Antibody design against an AMP-binding enzyme C-terminal domain

The target is an AMP-binding enzyme C-terminal domain-containing protein from Candidatus Hydrogenedentes.

Target sequence: MSLMNELGEHLINHPQVAEVCVLPAGTGNPDDLVAFVVPGTGAKLTKEKLLKHAREVLAKSGGTLDALFLEEIPRTHMGSVDRPALMDLYAAARKQVA

Starting antibody Fv, numbered sequentially along each chain: VH: EVQLVESGGGLVQPGGSLRLSCAASGFTFNSRRMHWVRQAPGKGLEWVAYIKLKEGIFYYADSVKGRFTISADTSKNTAYLQMNSLRAEDTAVYYCARGLMLYPPSFFLIYYWGQGTLVTVSS VL: DIQMTQSPSSLSASVGDRVTITCRASQSIDDGLAWYQQKPGKAPKLLIYSADILRSGVPSRFSGSRSGTDFTLTISSLQPEDFATYYCQQYKQIPLTFGQGTKVEIK

This is the structural model for those sequences.
Amino acid sequence: MSLMNELGEHLINHPQVAEVCVLPAGTGNPDDLVAFVVPGTGAKLTKEKLLKHAREVLAKSGGTLDALFLEEIPRTHMGSVDRPALMDLYAAARKQVA
Amino acid sequence: EVQLVESGGGLVQPGGSLRLSCAASGFTFNSRRMHWVRQAPGKGLEWVAYIKLKEGIFYYADSVKGRFTISADTSKNTAYLQMNSLRAEDTAVYYCARGLMLYPPSFFLIYYWGQGTLVTVSS
Amino acid sequence: DIQMTQSPSSLSASVGDRVTITCRASQSIDDGLAWYQQKPGKAPKLLIYSADILRSGVPSRFSGSRSGTDFTLTISSLQPEDFATYYCQQYKQIPLTFGQGTKVEIK
Repeated sequence: MSLMNELGEHLINHPQVAEVCVLPAGTGNPDDLVAFVVPGTGAKLTKEKLLKHAREVLAKSGGTLDALFLEEIPRTHMGSVDRPALMDLYAAARKQVA
Repeated sequence: EVQLVESGGGLVQPGGSLRLSCAASGFTFNSRRMHWVRQAPGKGLEWVAYIKLKEGIFYYADSVKGRFTISADTSKNTAYLQMNSLRAEDTAVYYCARGLMLYPPSFFLIYYWGQGTLVTVSS
Repeated sequence: DIQMTQSPSSLSASVGDRVTITCRASQSIDDGLAWYQQKPGKAPKLLIYSADILRSGVPSRFSGSRSGTDFTLTISSLQPEDFATYYCQQYKQIPLTFGQGTKVEIK
């Protein structure tokens, strides 16, 4: 099971996570990942708490995880995750921090 | 691969009314941040209206204020543009469009476009 | 309201040419600028947002840049599918406003 899939399954088990999609961060390293997270209604989940939850899986691999919180995961007309749109959201978020 | 489908365009006389619909096709409801943009034949693009349904926020171009109303029905995954007191200058292809939420929170980026529906206002 | 002044209104170019289109905002919009491509009878397609970020899936021959309130779309080596009308659009504030468009035609 890839680190990406293992993290996705692990993160969705957090009680304050409603949806999650984990993708490569686009750095060229397949173990550099980004989690797109929709918190549950009324959740007070922070990036720091999410990353603490992820460390159980990351500690075994040496990989990295960034996170971006969203109101919704964008989807195609077929209902699957719109991964290009997620990567656009991530690119925009990184530019704002720079 | 079209995520938004407009309908309800047609021929109408000046002073008449039409209601345009924009159905989201095959994905989770997303009428939270919707736009209408129009394009008169042979002309450029003009933003018409915006809705952020959850916050009850509505914006309109000055050219349509008081005549057009944007709305949404979450149960049908559909946004609407009610157009009243139509004029010849309202003749255009009307696109519905959806944004992505970007930072900072005032981002109005349009990411997904429908295919458009033609409204012709003529005697 | 923020006026977007786009130039040129049209240009003729050959396949392989480098094409540059400019857009000027009447006041600061920071990086709140998008570029769209539109082919006849089709909806606009987002190419570039935040002035210089290429939408996922758009060919790398497209690029954007900003200098103050001046914005540039560049196509490094024009392809047959790039003959279209291009629009800039500010999304910093309501009302959203578009440039008047630039038609890129085959020479």

All structures and changes in binding described here are computed predictions, unconfirmed by measurement.

Problem: What does heavy R32E/light Y49E do to the starting design?

Solution: It is predicted to be damaging, and the parent stays. In the parent, heavy Arg32 forms a salt bridge with target Glu71, and light framework residue Tyr49 packs against and hydrogen-bonds to target Asp88. The variant has no reliable pose, but each substitution would put an acid near an acid, suggesting repulsion.

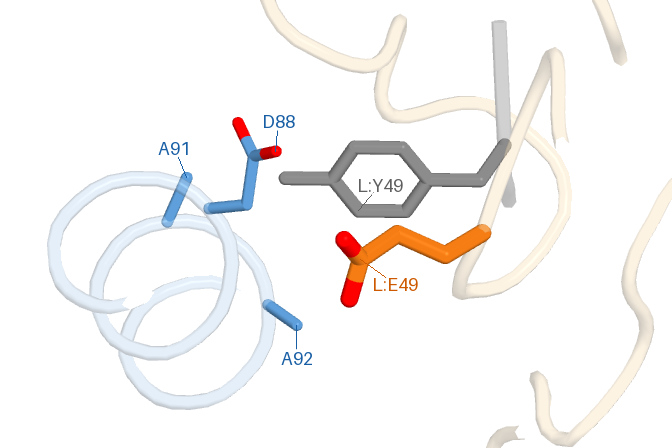
Light Y49E near target Asp88, Ala91 and Ala92, with the old side chain gray, the new one orange and target residues blue. Dashes in these pictures mark polar contacts in a single prediction; the text counts only contacts that most of the models share.

Problem: How does light Y49D/D52Y compare with the parent?

Solution: It ranks lower and is dropped. Its placement is uncertain, but light Asp49 would again face target Asp88, and a tyrosine at 52 in CDR-L2 cannot keep the aspartate's salt bridge with target Lys95.

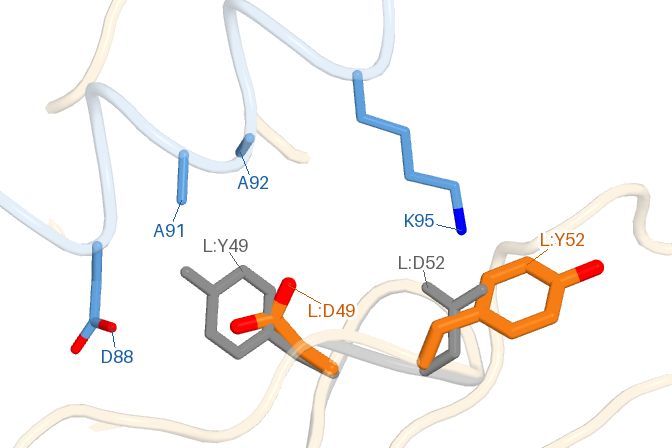
Light Y49D/D52Y laid onto the earlier pose, near target Asp88 and Lys95.

Problem: What follows from heavy L100V/light D52G?

Solution: The pair is expected to reduce affinity sharply and is discarded. Heavy Leu100 in CDR-H3 rests on target Leu89, which a shorter valine may struggle to reach, while glycine removes the charge pairing with target Lys95. With no dependable pose, both explanations are tentative.

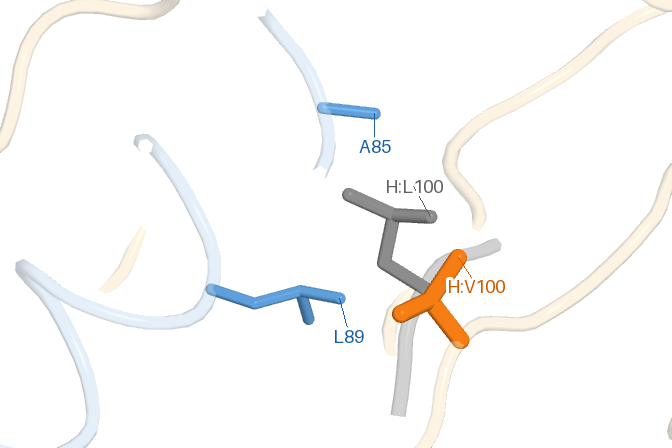
Heavy L100V near target Ala85 and Leu89.

Problem: How does light D31E/I53L fare?

Solution: It is predicted to be advantageous and becomes the parent. In CDR-L1, the longer Glu31 keeps the salt bridge to target Lys95. In CDR-L2, Ile53 lies against target Ala91 and Lys95, whereas Leu53 meets Ala92 and Lys95. Either conservative substitution may refine the fit around this lysine.

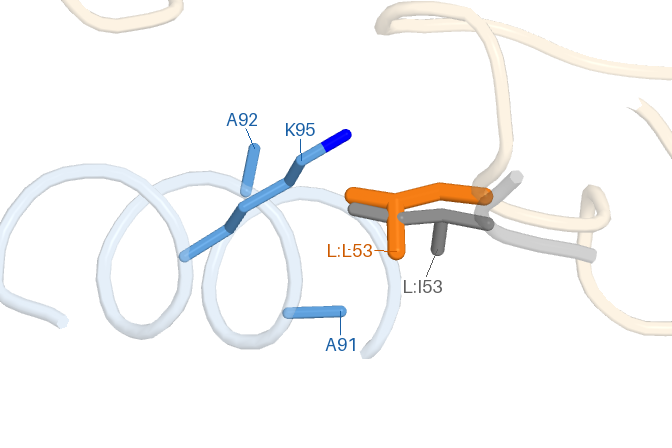
Light I53L near target Ala91, Ala92 and Lys95.

Problem: What is the effect of heavy L102T/light Y49L?

Solution: The variant ranks higher and is carried forward. In CDR-H3, Thr102 keeps target Leu89 but lets go of Ala92. Light Leu49 gives up the tyrosine's hydrogen bonds and only grazes target Asp88 and Ala92. Elsewhere, heavy Met101 gains a backbone hydrogen bond with target Glu71, and heavy Phe27 reaches target Met78 and Gly79, though heavy Lys52 loses its salt bridge to Glu71. Smaller side chains may let the antibody settle differently, but neither substitution can be credited alone.

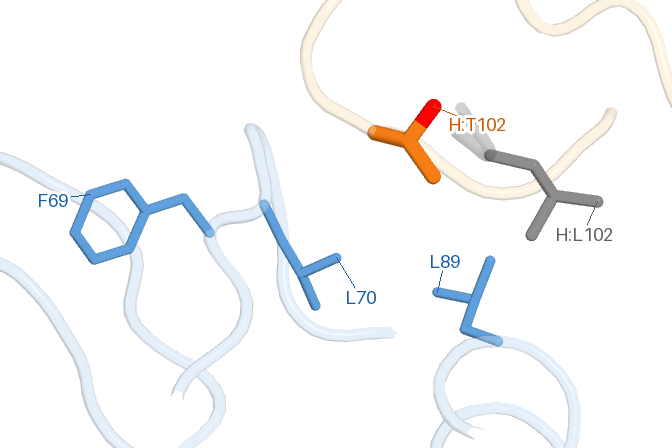
Heavy L102T near target Phe69, Leu70 and Leu89, with the old binder laid onto the new pose.

Problem: What happens with heavy Y111F/light L53F?

Solution: It is predicted to be very harmful, so the parent stands. Heavy Tyr111 in CDR-H3 sits against target Ala85 and Asp88 and hydrogen-bonds to the latter, which phenylalanine cannot do. Light Phe53 adds bulk where leucine fits against target Ala91, Ala92 and Lys95. No trustworthy pose emerges to separate these effects.

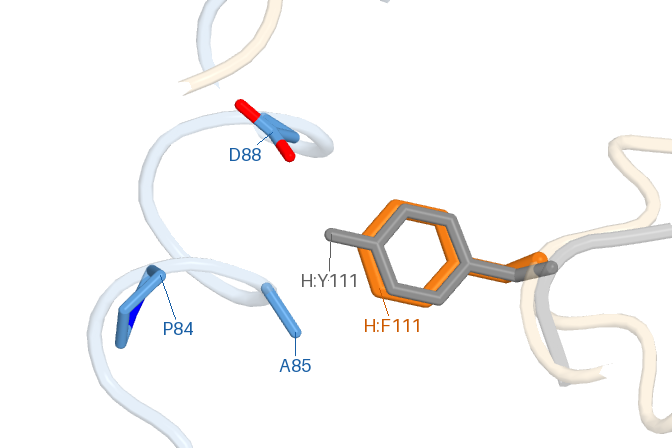
Heavy Y111F near target Pro84, Ala85 and Asp88.

Problem: Where does heavy T102V/light L53E rank?

Solution: It ranks lower and is set aside. Heavy Val102 touches target Leu89 just as threonine does. Light Glu53 keeps target Ala91 and Lys95 but loses Ala92 and forms no salt bridge, while light Glu31 loses its own with Lys95. An acid may be poorly suited to this patch of alanines.

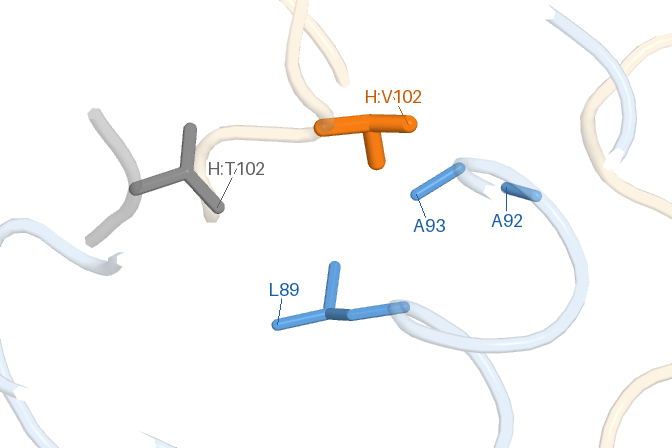
Heavy T102V near target Leu89, Ala92 and Ala93, with the old binder laid onto the new pose.

Problem: What does heavy T28V do?

Solution: It is predicted to be tolerated, ranking about level with the parent, which is retained. Thr28 in CDR-H1 only brushes target Glu72 and Arg75, and valine brushes Glu72. So peripheral a position probably has little use for the hydroxyl.

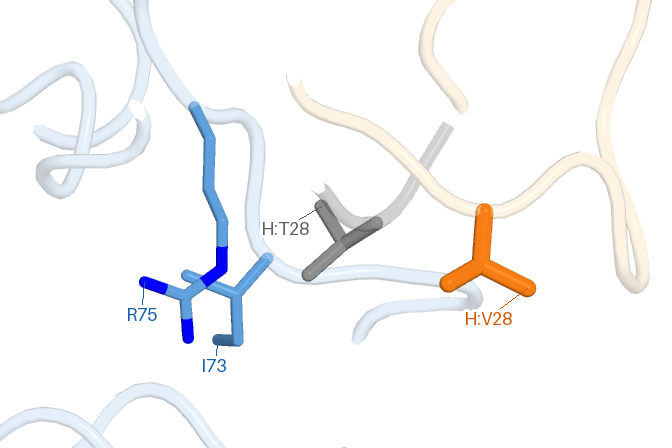
Heavy T28V near target Ile73 and Arg75.

Problem: How does light L53F behave on its own?

Solution: It is expected to reduce affinity greatly and is rejected. The ring lies against target Asp88 and Ala91, abandoning the leucine's contacts with Ala92 and Lys95, and light Glu31 also loses its hold on Lys95. Phenylalanine seems to fit poorly here. This could account for the earlier step containing Y111F, leaving the value of that hydroxyl unresolved.

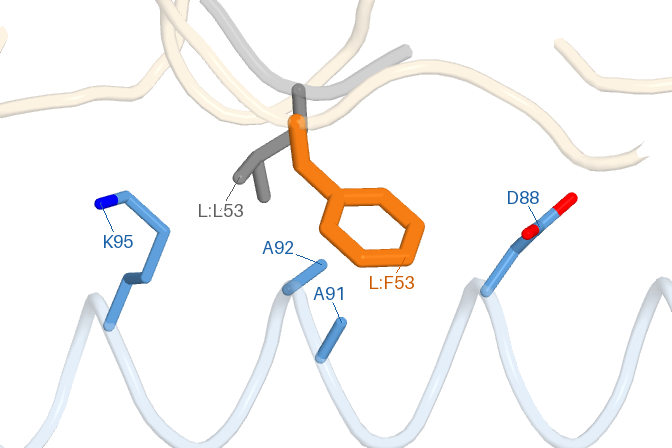
Light L53F near target Asp88, Ala91, Ala92 and Lys95.

Problem: What comes of heavy F27I/light D52Y?

Solution: It ranks far lower and goes no further. In CDR-H1, Phe27 touches target Met78 and Gly79, while isoleucine finds no lasting partner. Light Tyr52 leans on target Lys95 in place of a salt bridge, and light Glu31 and Ser50 lose their bonds to that lysine. Disruption around Lys95 is a plausible cause, though F27I may contribute.

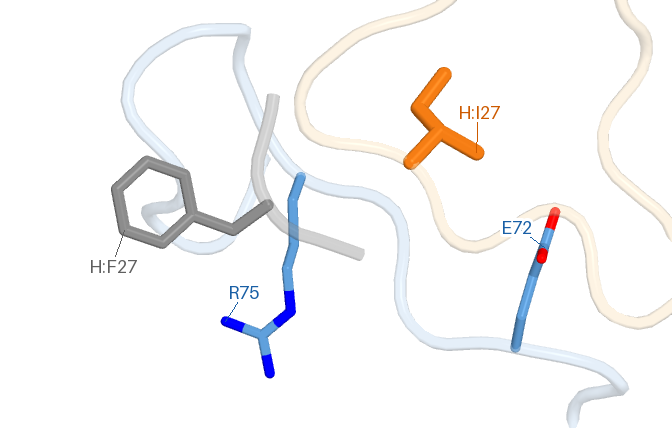
Heavy F27I near target Glu72 and Arg75, with the old binder laid onto the new pose.

Problem: How does light S50R compare?

Solution: It is expected to enhance affinity and becomes the parent. Ser50 in CDR-L2 offers only a backbone hydrogen bond to target Lys95. Arginine keeps it, packs along target Ala92 and Lys95, and hydrogen-bonds to the Ala92 backbone, apparently outweighing the nearness of like charges. Heavy Lys52 regains target Glu71, and heavy Met101 and Tyr103 reach target Leu70 and Ala93 respectively, although Met101 loses its backbone bond.

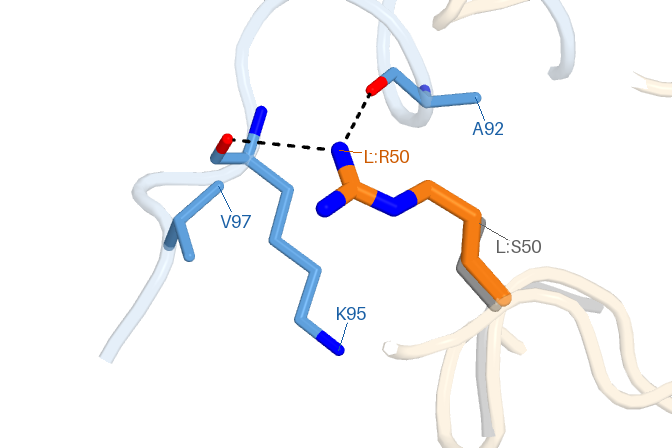
Light S50R near target Ala92, Lys95 and Val97.

Problem: What is the result of heavy Y103R?

Solution: It is predicted to be severely damaging and is not kept. Tyr103 in CDR-H3 covers target Ala93, whereas arginine makes no stable contact. Heavy Leu100 and Met101 also lose target Pro74 and Leu70 respectively, so the ring may help position the whole loop.

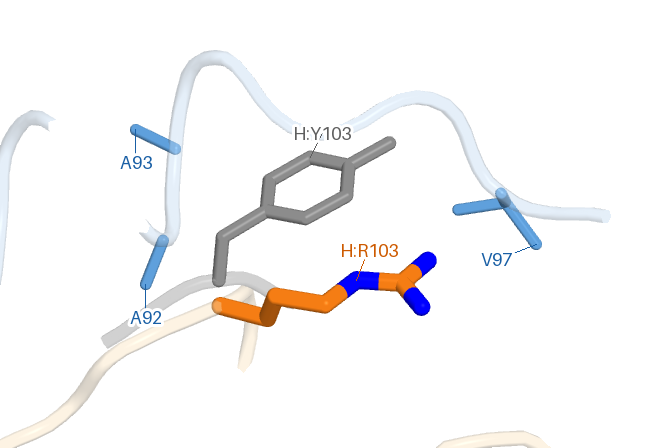
Heavy Y103R near target Ala92, Ala93 and Val97.

Problem: How does heavy T102I/L109S fare?

Solution: It ranks much lower, leaving the parent in place. Thr102 now only skims target Leu89 and Ala92, while isoleucine packs against Leu68, Leu89 and Ala93. Heavy Leu109, also in CDR-H3, grazes target Leu89, and serine loses that touch. The contacts of heavy Lys52, Met101 and Tyr103 gained with S50R disappear, so extra packing at 102 may come at its neighbors' expense, or Leu109 may support the loop.

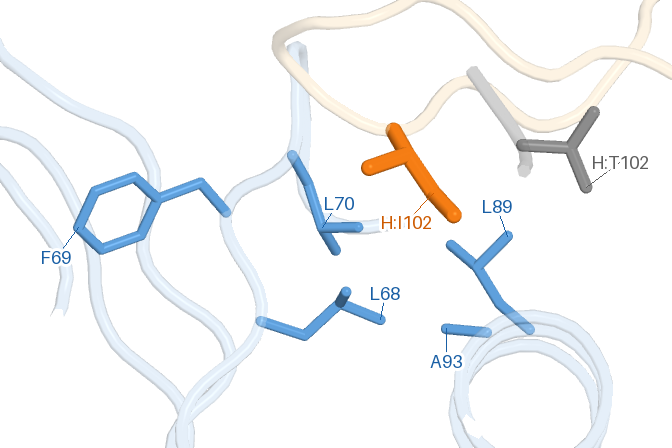
Heavy T102I near target Leu68, Leu89 and Ala93, with the old binder laid onto the new pose.

Problem: What does light R50K/L53I do?

Solution: It is predicted to be harmful and is dropped. Light Lys50 reproduces the arginine's bonds and packing with target Ala92 and Lys95, and Ile53 has the same partners as leucine. Local contacts do not explain the result, although the heavy-chain contacts gained with S50R are again lost.

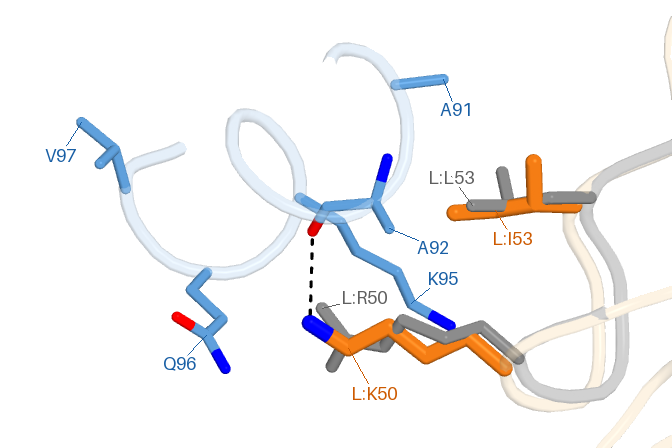
Light R50K/L53I near target Ala91, Ala92 and Lys95.

Problem: Where does heavy G99Y/T102V stand?

Solution: It ranks far below the parent and is discarded. Tyr99 in CDR-H3, like glycine, hardly reaches target Glu72, while Val102 packs against target Leu68 and Leu89. Heavy Tyr103 moves from target Ala93 to Phe69, and heavy Met101 leaves target Leu70. Either substitution may reshape the loop.

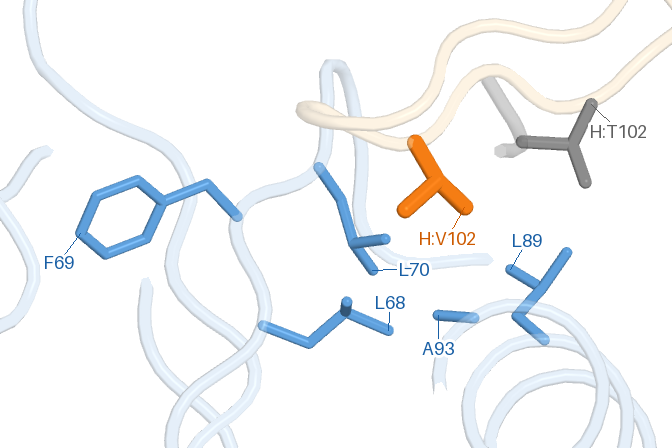
Heavy T102V near target Leu68, Phe69 and Leu89, with the old binder laid onto the new pose.

Problem: What follows from heavy M101V/light R55D?

Solution: A large loss of affinity is expected, and the parent stays. Heavy Met101 stretches over target Leu70 and Glu71, a reach valine lacks. Light Arg55 in CDR-L2 sits at the edge of target Asp88, which might repel an aspartate. The pose is too uncertain to confirm either idea.

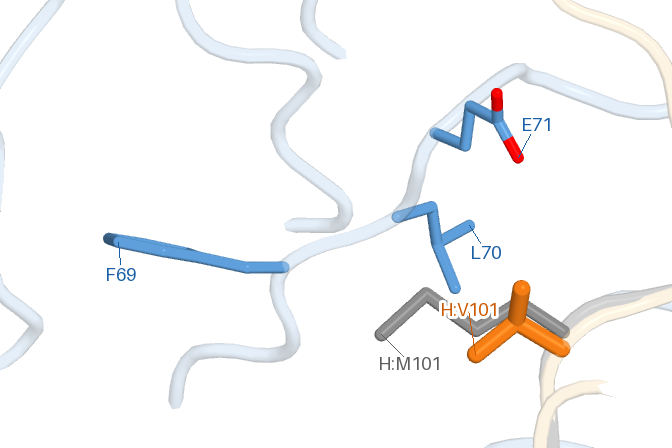
Heavy M101V near target Phe69, Leu70 and Glu71.

The best design carries heavy L102T and light D31E/Y49L/S50R/I53L. It ranks far higher than the start and has a confidently predicted interface.

Final sequence: VH: EVQLVESGGGLVQPGGSLRLSCAASGFTFNSRRMHWVRQAPGKGLEWVAYIKLKEGIFYYADSVKGRFTISADTSKNTAYLQMNSLRAEDTAVYYCARGLMTYPPSFFLIYYWGQGTLVTVSS VL: DIQMTQSPSSLSASVGDRVTITCRASQSIDEGLAWYQQKPGKAPKLLILRADLLRSGVPSRFSGSRSGTDFTLTISSLQPEDFATYYCQQYKQIPLTFGQGTKVEIK

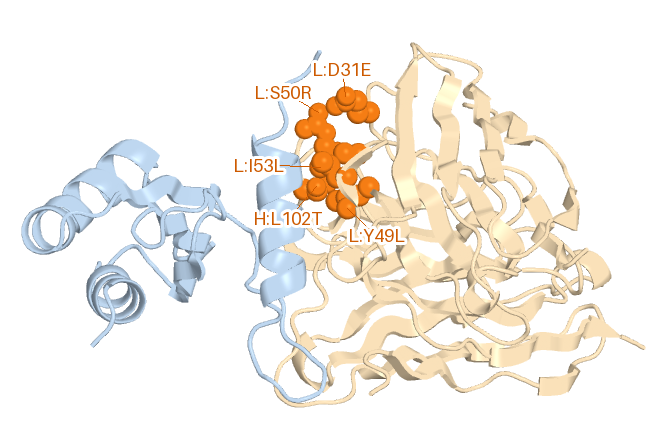
The final complex, with the target pale blue, the binder pale orange and side chains that differ from the start as orange spheres.

Around target Ala91, Ala92 and Lys95, the predictions favor acids at light 31 and 52, arginine at light 50 and leucine at light 53. The target's acids are met by complementary partners: heavy Arg33 and Lys52 for Glu71, heavy Arg98 for Glu72, heavy Tyr112 for Asp82, and heavy Tyr111 and light Ser56 for Asp88. In CDR-H3, the favored arrangement has Leu100 and Met101 covering target Leu70, Pro74 and Leu89, a small polar threonine at 102, and Tyr103 on target Ala93.

The clearest things to avoid are phenylalanine at light 53 and arginine at heavy 103. On the weaker evidence of paired substitutions, the predictions also disfavor new acids facing target Glu71 or Asp88, removing the charge at light 52, and shortening heavy 100 or 101.